Biochemist: The site on this polymerase nucleotidyl transferase domain-containing protein from Thermococcus barophilus mixes aromatic rings with basic and acidic side chains. How does a 93-residue minibinder cover the rings while satisfying the charges?

The target sequence is MLEEVKRIILEESSKLGITVENVILFGSRARGNYRKDSDWDILIIVKEPLSRTEYRELWRRIYEKVELPADILIVSKKDFEKLKGLKGYVYYYASKEGVKI

The starting binder is GEEEVRREVLRIAEELLDEIEGMSLKEVKRAFEKRAKEEGPERLAERLNRYARDFMALEALERENDDSELALSAAEQQLMRILSRAYRRERRQ

The two are predicted to dock like this:
Amino acid sequence: MLEEVKRIILEESSKLGITVENVILFGSRARGNYRKDSDWDILIIVKEPLSRTEYRELWRRIYEKVELPADILIVSKKDFEKLKGLKGYVYYYASKEGVKI
Amino acid sequence: GEEEVRREVLRIAEELLDEIEGMSLKEVKRAFEKRAKEEGPERLAERLNRYARDFMALEALERENDDSELALSAAEQQLMRILSRAYRRERRQ
């Protein structure tokens, strides 16, 4: 299940010339306190900052092909280092409870 | 089915991203608040209002880093997350 999600992410990123550093599951699915209908929170960390056009295109390609009810966040490694400091924000939780997949 | 849900979420997301193109963070915040009032589904409005509080943190991040693109990208991704969740949960019920 997550293998297929990771495969899609890597494949679509490669088609756009985008290098993925990590794919991280976070949220209730990573914590183990989820309901059957809980969404899958996925954070994609890419090597280089993306333009808004690159981000929108990659997001669309992944969203169209992933069959799980997934929420997709895409952020560069450099930006993630800044965002993870925002206590109470999704990137903070991804940094604390996230599981590399 | 699920393909129709995905297509509708993508359509709404593209419309919203186009609407906020070129806006400042404050303008994006106001657009979210206005859309939440006008569209009427209580669950969507409630979710948008919850995330409105996140804009204060993003405004601070923008100032501390002198980086409007970082803050706007984060705001856009939160919008996409809110819409995806709201739409999927509504369709399930």

Structural biologist: Every structure and binding effect we discuss is computed, not measured. The binder meets the site mainly through helices 1 and 4.

Biochemist: Take R6K/Q77E. Binder R6, in helix 1, packs on target Y63 and hydrogen-bonds to V66's backbone. Binder Q77, in helix 4, contacts target Y55 and I74, including the latter's backbone.

Structural biologist: Predicted binding is weaker than for the start, and no reliable pose emerges. Either edit could disturb a backbone hydrogen bond.

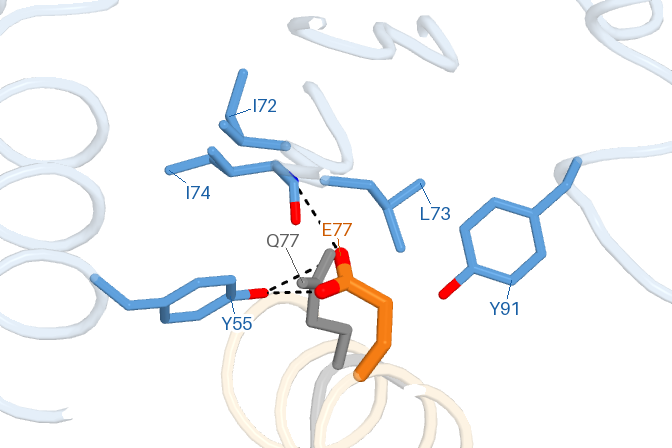
Q77E near target Y55, I74 and Y91, with the old side chain gray, the new one orange and target residues blue. Here and below, any dashes link polar atoms that lie close in one sampled model; a bond that most other predictions lack is treated as absent in the text.

Biochemist: What about L10Q/R89L? Binder L10, in helix 1, lies against target W59, R60, Y63 and E64, while R89, in helix 4, only grazes target D39.

Structural biologist: The design ranks lower, with its placement uncertain. I suspect the larger contact, at L10, but the pair cannot settle that.

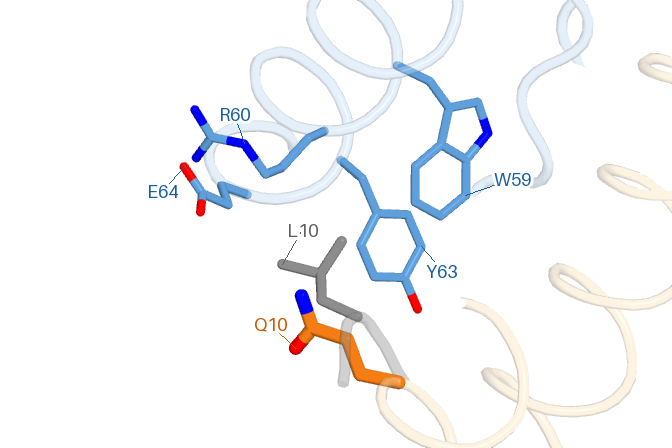
L10Q, overlaid on the earlier pose, near target W59, R60, Y63 and E64.

Biochemist: And L10Q alone, at that same patch?

Structural biologist: It is enough to diminish predicted binding, again without a dependable pose. A polar amide probably suits those rings less than leucine does.

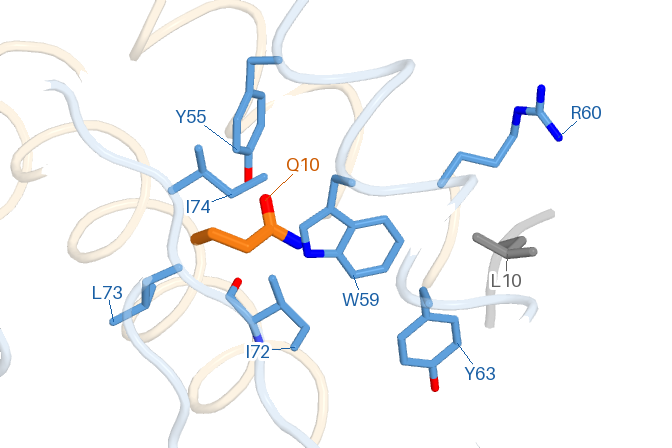
L10Q, overlaid on the earlier pose, near target W59, R60 and Y63.

Biochemist: In D54E/E76D, binder D54 in helix 3 rests on target Y89, and E76 in helix 4 pairs with target R52.

Structural biologist: Predicted affinity is lower, and the docking is unresolved. Both charges survive, so altered reach may matter at either position.

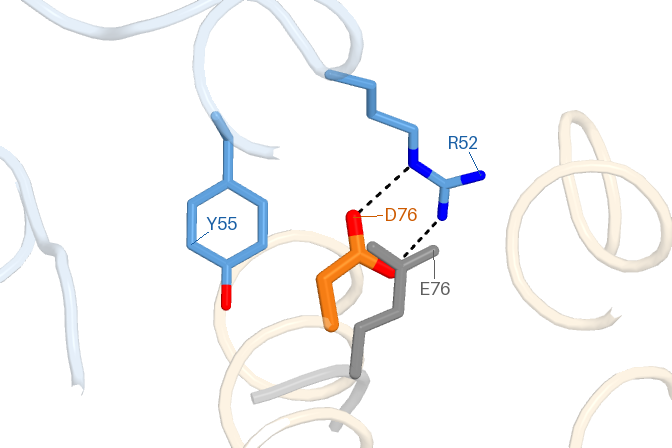
E76D beside target R52 and Y55.

Biochemist: How does Q77E do by itself, replacing the amide that bonds to target I74's backbone?

Structural biologist: It ranks lower and yields no trustworthy pose. In these surroundings, a partly buried carboxylate may lack enough hydrogen-bond donors.

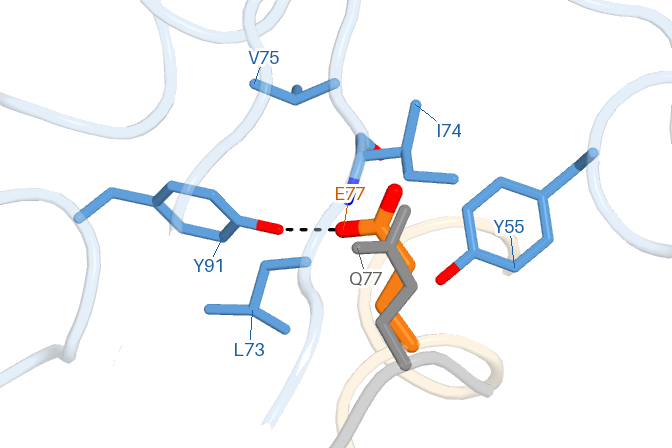
Q77E among target Y55, L73, I74 and Y91.

Biochemist: G22W changes a binder loop glycine that just brushes target R52.

Structural biologist: That is expected to reduce affinity. There is no clear pose to explain why, though the loop may need glycine's flexibility.

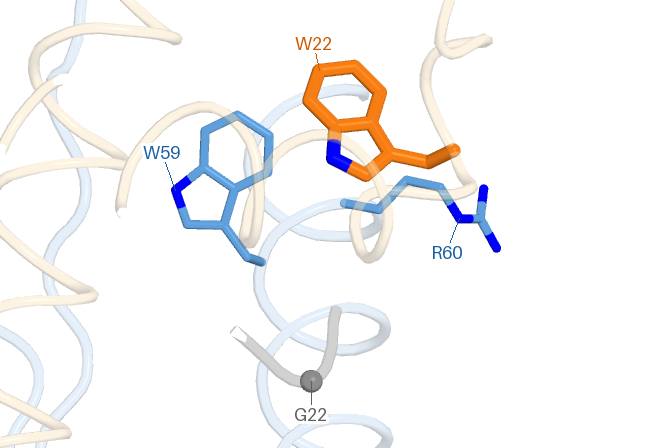
G22W, overlaid on the earlier pose, with target W59 and R60.

Biochemist: Consider E2H/R88F/R92V. Binder E2, in helix 1, has no lasting contact. In helix 4, R88 touches target P69 and bonds to A70's backbone, and R92 pairs with target D39.

Structural biologist: Predicted binding is weaker, with no settled pose. Removing arginines beside an acidic loop is a plausible cause, but no edit is isolated.

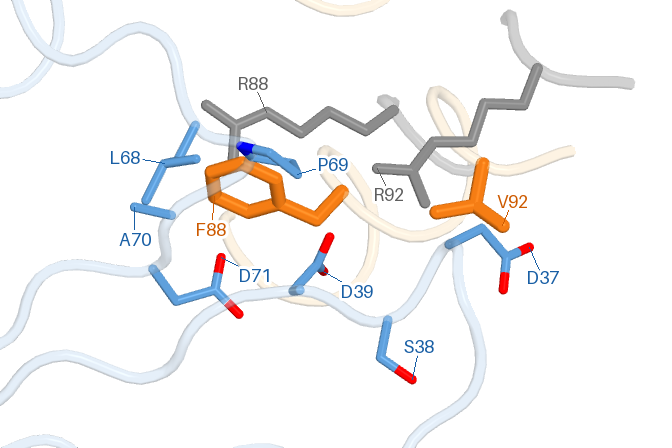
R88F/R92V, overlaid on the earlier pose, near target D39, P69 and A70.

Biochemist: L10D puts an acid where the binder's leucine meets target W59, R60, Y63 and E64.

Structural biologist: It ranks lower and cannot be placed reliably. Aspartate might pair with R60, but it offers the rings little surface and could repel E64.

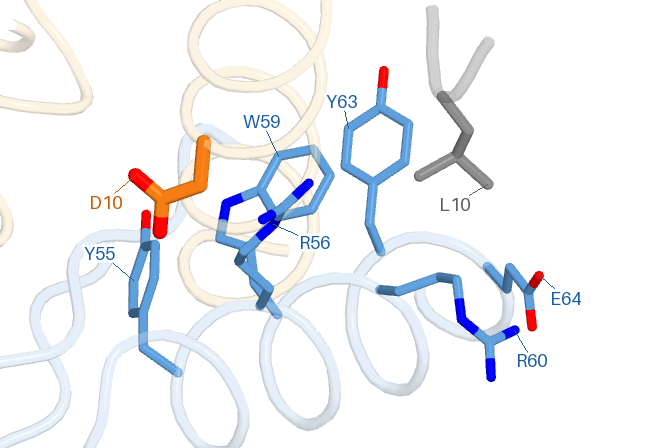
L10D, overlaid on the earlier pose, near target W59, R60, Y63 and E64.

Biochemist: And V9Q/R85H? Binder V9, in helix 1, packs on target Y63, and R85, in helix 4, forms salt bridges with target D39 and D71.

Structural biologist: Predicted affinity is about the same, so the start remains the current lead. Q9 leaves the tyrosine, H85 hydrogen-bonds to both aspartates, and binder E14 gains a salt bridge to target R60. Gains and losses may cancel.

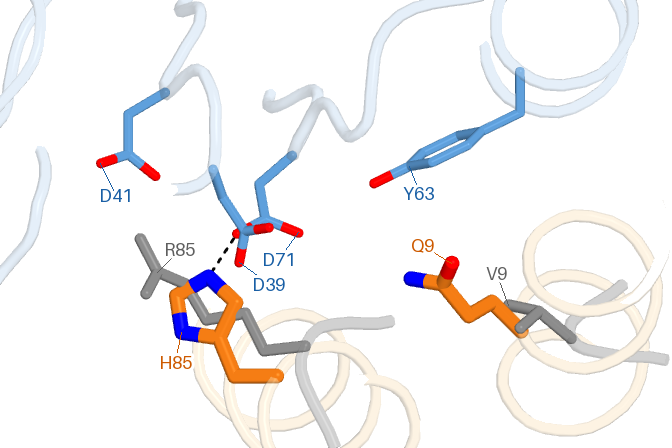
V9Q/R85H with target D39, D41, Y63 and D71.

Biochemist: R89G removes a binder side chain that hardly reaches target D39.

Structural biologist: The edit is predicted to diminish binding, and the pose is uncertain. So faint a contact explains little; glycine may destabilize helix 4.

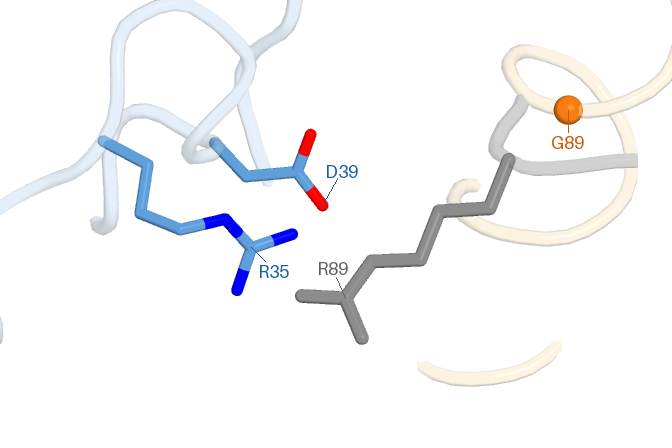
R89G near target R35 and D39.

Biochemist: Q77M/Q78Y replaces neighboring binder glutamines, the first against target Y55 and I74, the second against Y89.

Structural biologist: This design ranks lower, without a convincing pose. Methionine cannot reproduce the side-chain hydrogen bond to I74, and tyrosine may crowd its surroundings, but their effects are inseparable.

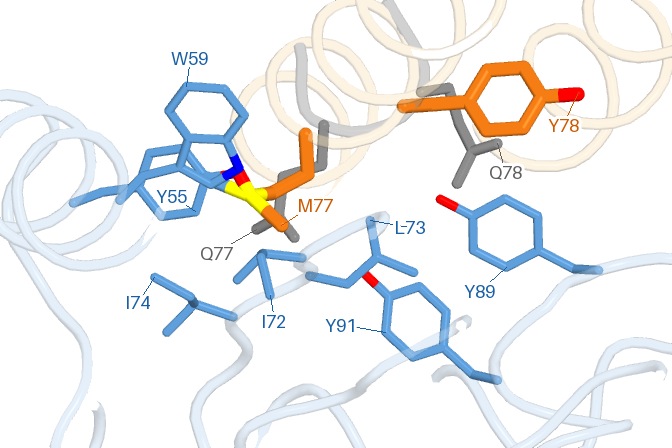
Q77M/Q78Y near target Y55, I74, Y89 and Y91.

Biochemist: What of V9T/E14D in helix 1? Binder V9 rests on target Y63, and E14 only skims target R56 and R60.

Structural biologist: Predicted binding is stronger, making this the current lead. D14 forms salt bridges with both arginines, while T9 only grazes Y63 and binder R92 loses its pairing with target D39. The shorter acid may sit better between the arginines, though neither edit appears alone.

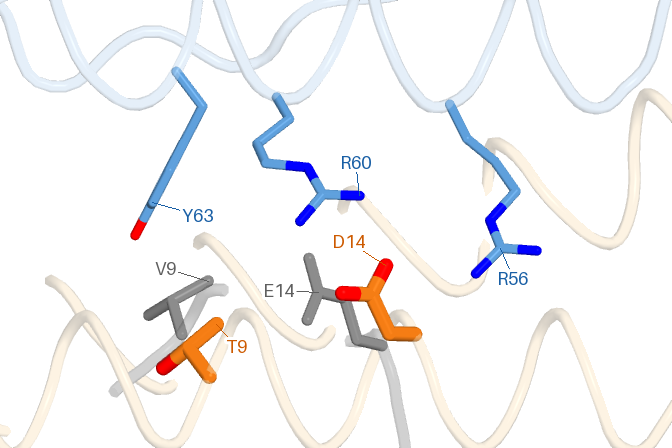
V9T/E14D with target R56, R60 and Y63.

Biochemist: On that background, R6A trims the binder arginine lying against target Y63.

Structural biologist: Predicted affinity is lower than the current lead's, with no firm pose. Alanine presumably cannot reach across the ring.

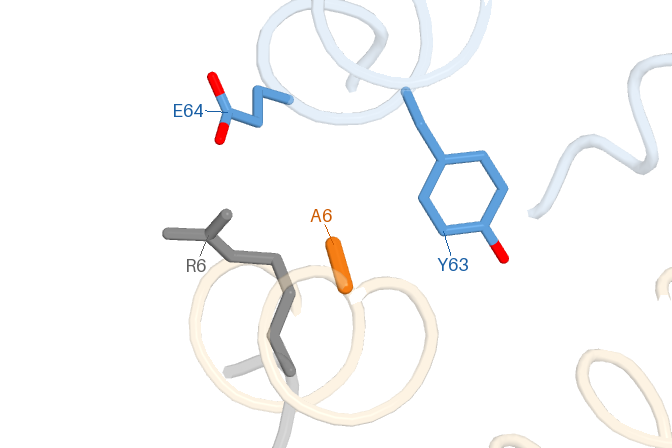
R6A beside target Y63 and E64.

Biochemist: Then L17W? Binder L17, in helix 1, packs on target R56 and makes a backbone hydrogen bond with R52.

Structural biologist: It is expected to enhance affinity greatly, and becomes the current lead. W17 packs on both target R56 and W59, probably because its broad indole can span an arginine and a ring. Binder A13 also reaches W59 as L10 loses it, and binder E21 replaces D14 and D18 in pairing with R56.

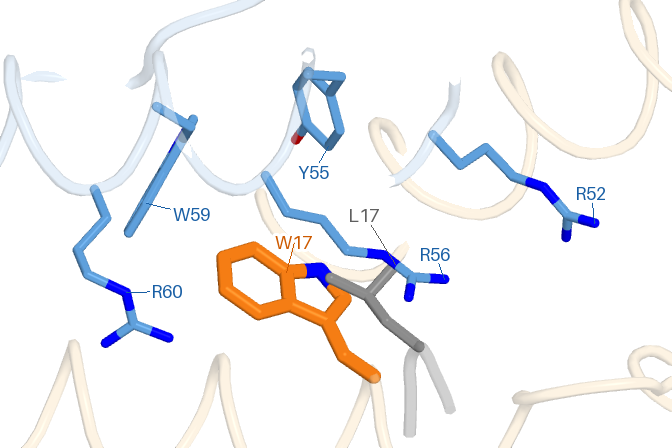
L17W among target R52, Y55, R56, W59 and R60.

Biochemist: L10Y brings in another ring, where the binder's leucine now touches target R60, Y63 and E64.

Structural biologist: Predicted binding is far weaker. Y10 reaches target W59 but loses Y63, and binder E21 and E76 lose their salt bridges to target R56, although other pairs form. The bulk may shift the helices.

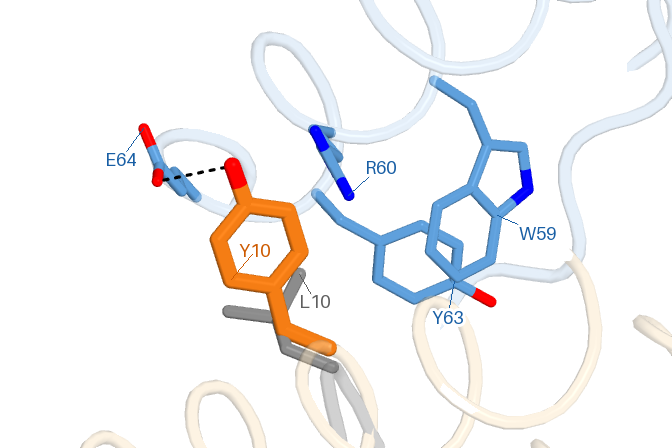
L10Y with target W59, R60, Y63 and E64.

Biochemist: How about Q77M/R85A? Binder Q77 packs on target Y55 and L73 and bonds to I74's backbone, while R85 pairs with target D39, D41 and D71.

Structural biologist: It ranks much lower. M77 makes only glancing contact, A85 has no steady partner, and binder W17 slips off target W59. Losing both polar anchors probably hurts, in proportions we cannot assign.

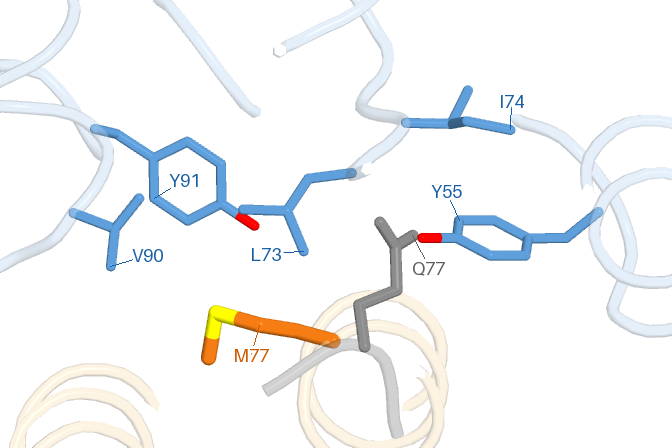
Q77M near target Y55, L73, I74 and Y91.

Biochemist: E69D shortens a binder acid in helix 4 that pairs with target R52.

Structural biologist: Predicted affinity is much lower. D69 holds no steady contact, presumably falling short of the arginine. Binder E76 picks up R52, apparently without compensating, and binder A74 loses target L83.

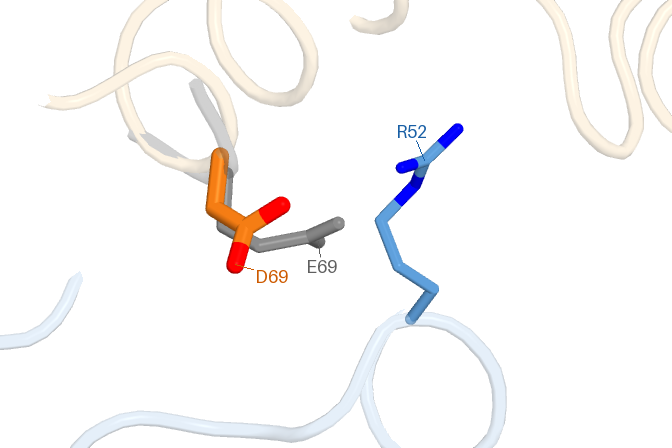
E69D beside target R52.

Biochemist: And L10I/S73H/Q77E? Binder L10 touches target R60, Y63 and E64. S73, in helix 4, has no steady partner, and Q77 contacts target Y55, L73 and I74's backbone.

Structural biologist: The combination is predicted to boost binding and becomes the current lead. I10 adds target W59 while keeping leucine's contacts. H73 packs on target Y55 and bonds to I74's backbone. E77 retains glutamine's contacts and adds hydrogen bonds to target Y55 and Y91. Q77E alone ranked lower on the starting binder, so its value may depend on its surroundings, or the other edits may outweigh a cost.

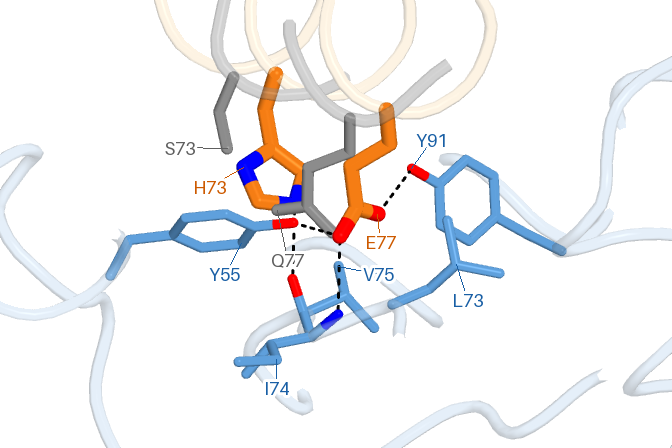
S73H/Q77E among target Y55, L73, I74 and Y91.

Biochemist: Which design comes out best overall?

Structural biologist: That one, carrying V9T/L10I/E14D/L17W/S73H/Q77E. It ranks far higher than the start, and its modelled interface is confident.

Its sequence is GEEEVRRETIRIADELWDEIEGMSLKEVKRAFEKRAKEEGPERLAERLNRYARDFMALEALERENDDSELALHAAEEQLMRILSRAYRRERRQ

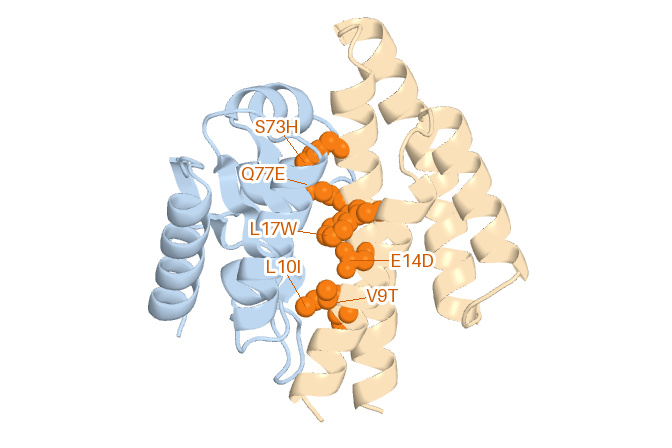
The final complex, with the target pale blue, the binder pale orange and side chains that differ from the start as orange spheres.

Biochemist: So what does this target want from a binder?

Structural biologist: On helix 1, the predictions favor tryptophan at 17 against target Y55, R56 and W59, the clearest single gain. They also favor leucine or isoleucine at 10, arginine at 6 over target Y63, and acids such as D14 facing target R56 and R60.

On helix 4, the best model places binder H73 and E77 by target Y55 and the I74 backbone, though their individual worth is unknown. Binder arginines at 81, 85, 88 and 92 meet the acidic patch of target D39, D41 and D71, with histidine apparently tolerable at 85. Glutamate is favored over aspartate at binder 69, although its salt bridge is not evident in the final model.

The predictions argue against glutamine, aspartate or tyrosine at binder 10, alanine at 6, tryptophan at 22 and glycine at 89. They also disfavor combinations that strip polar groups from helix 4, and a charge at 77 appears to need the right context.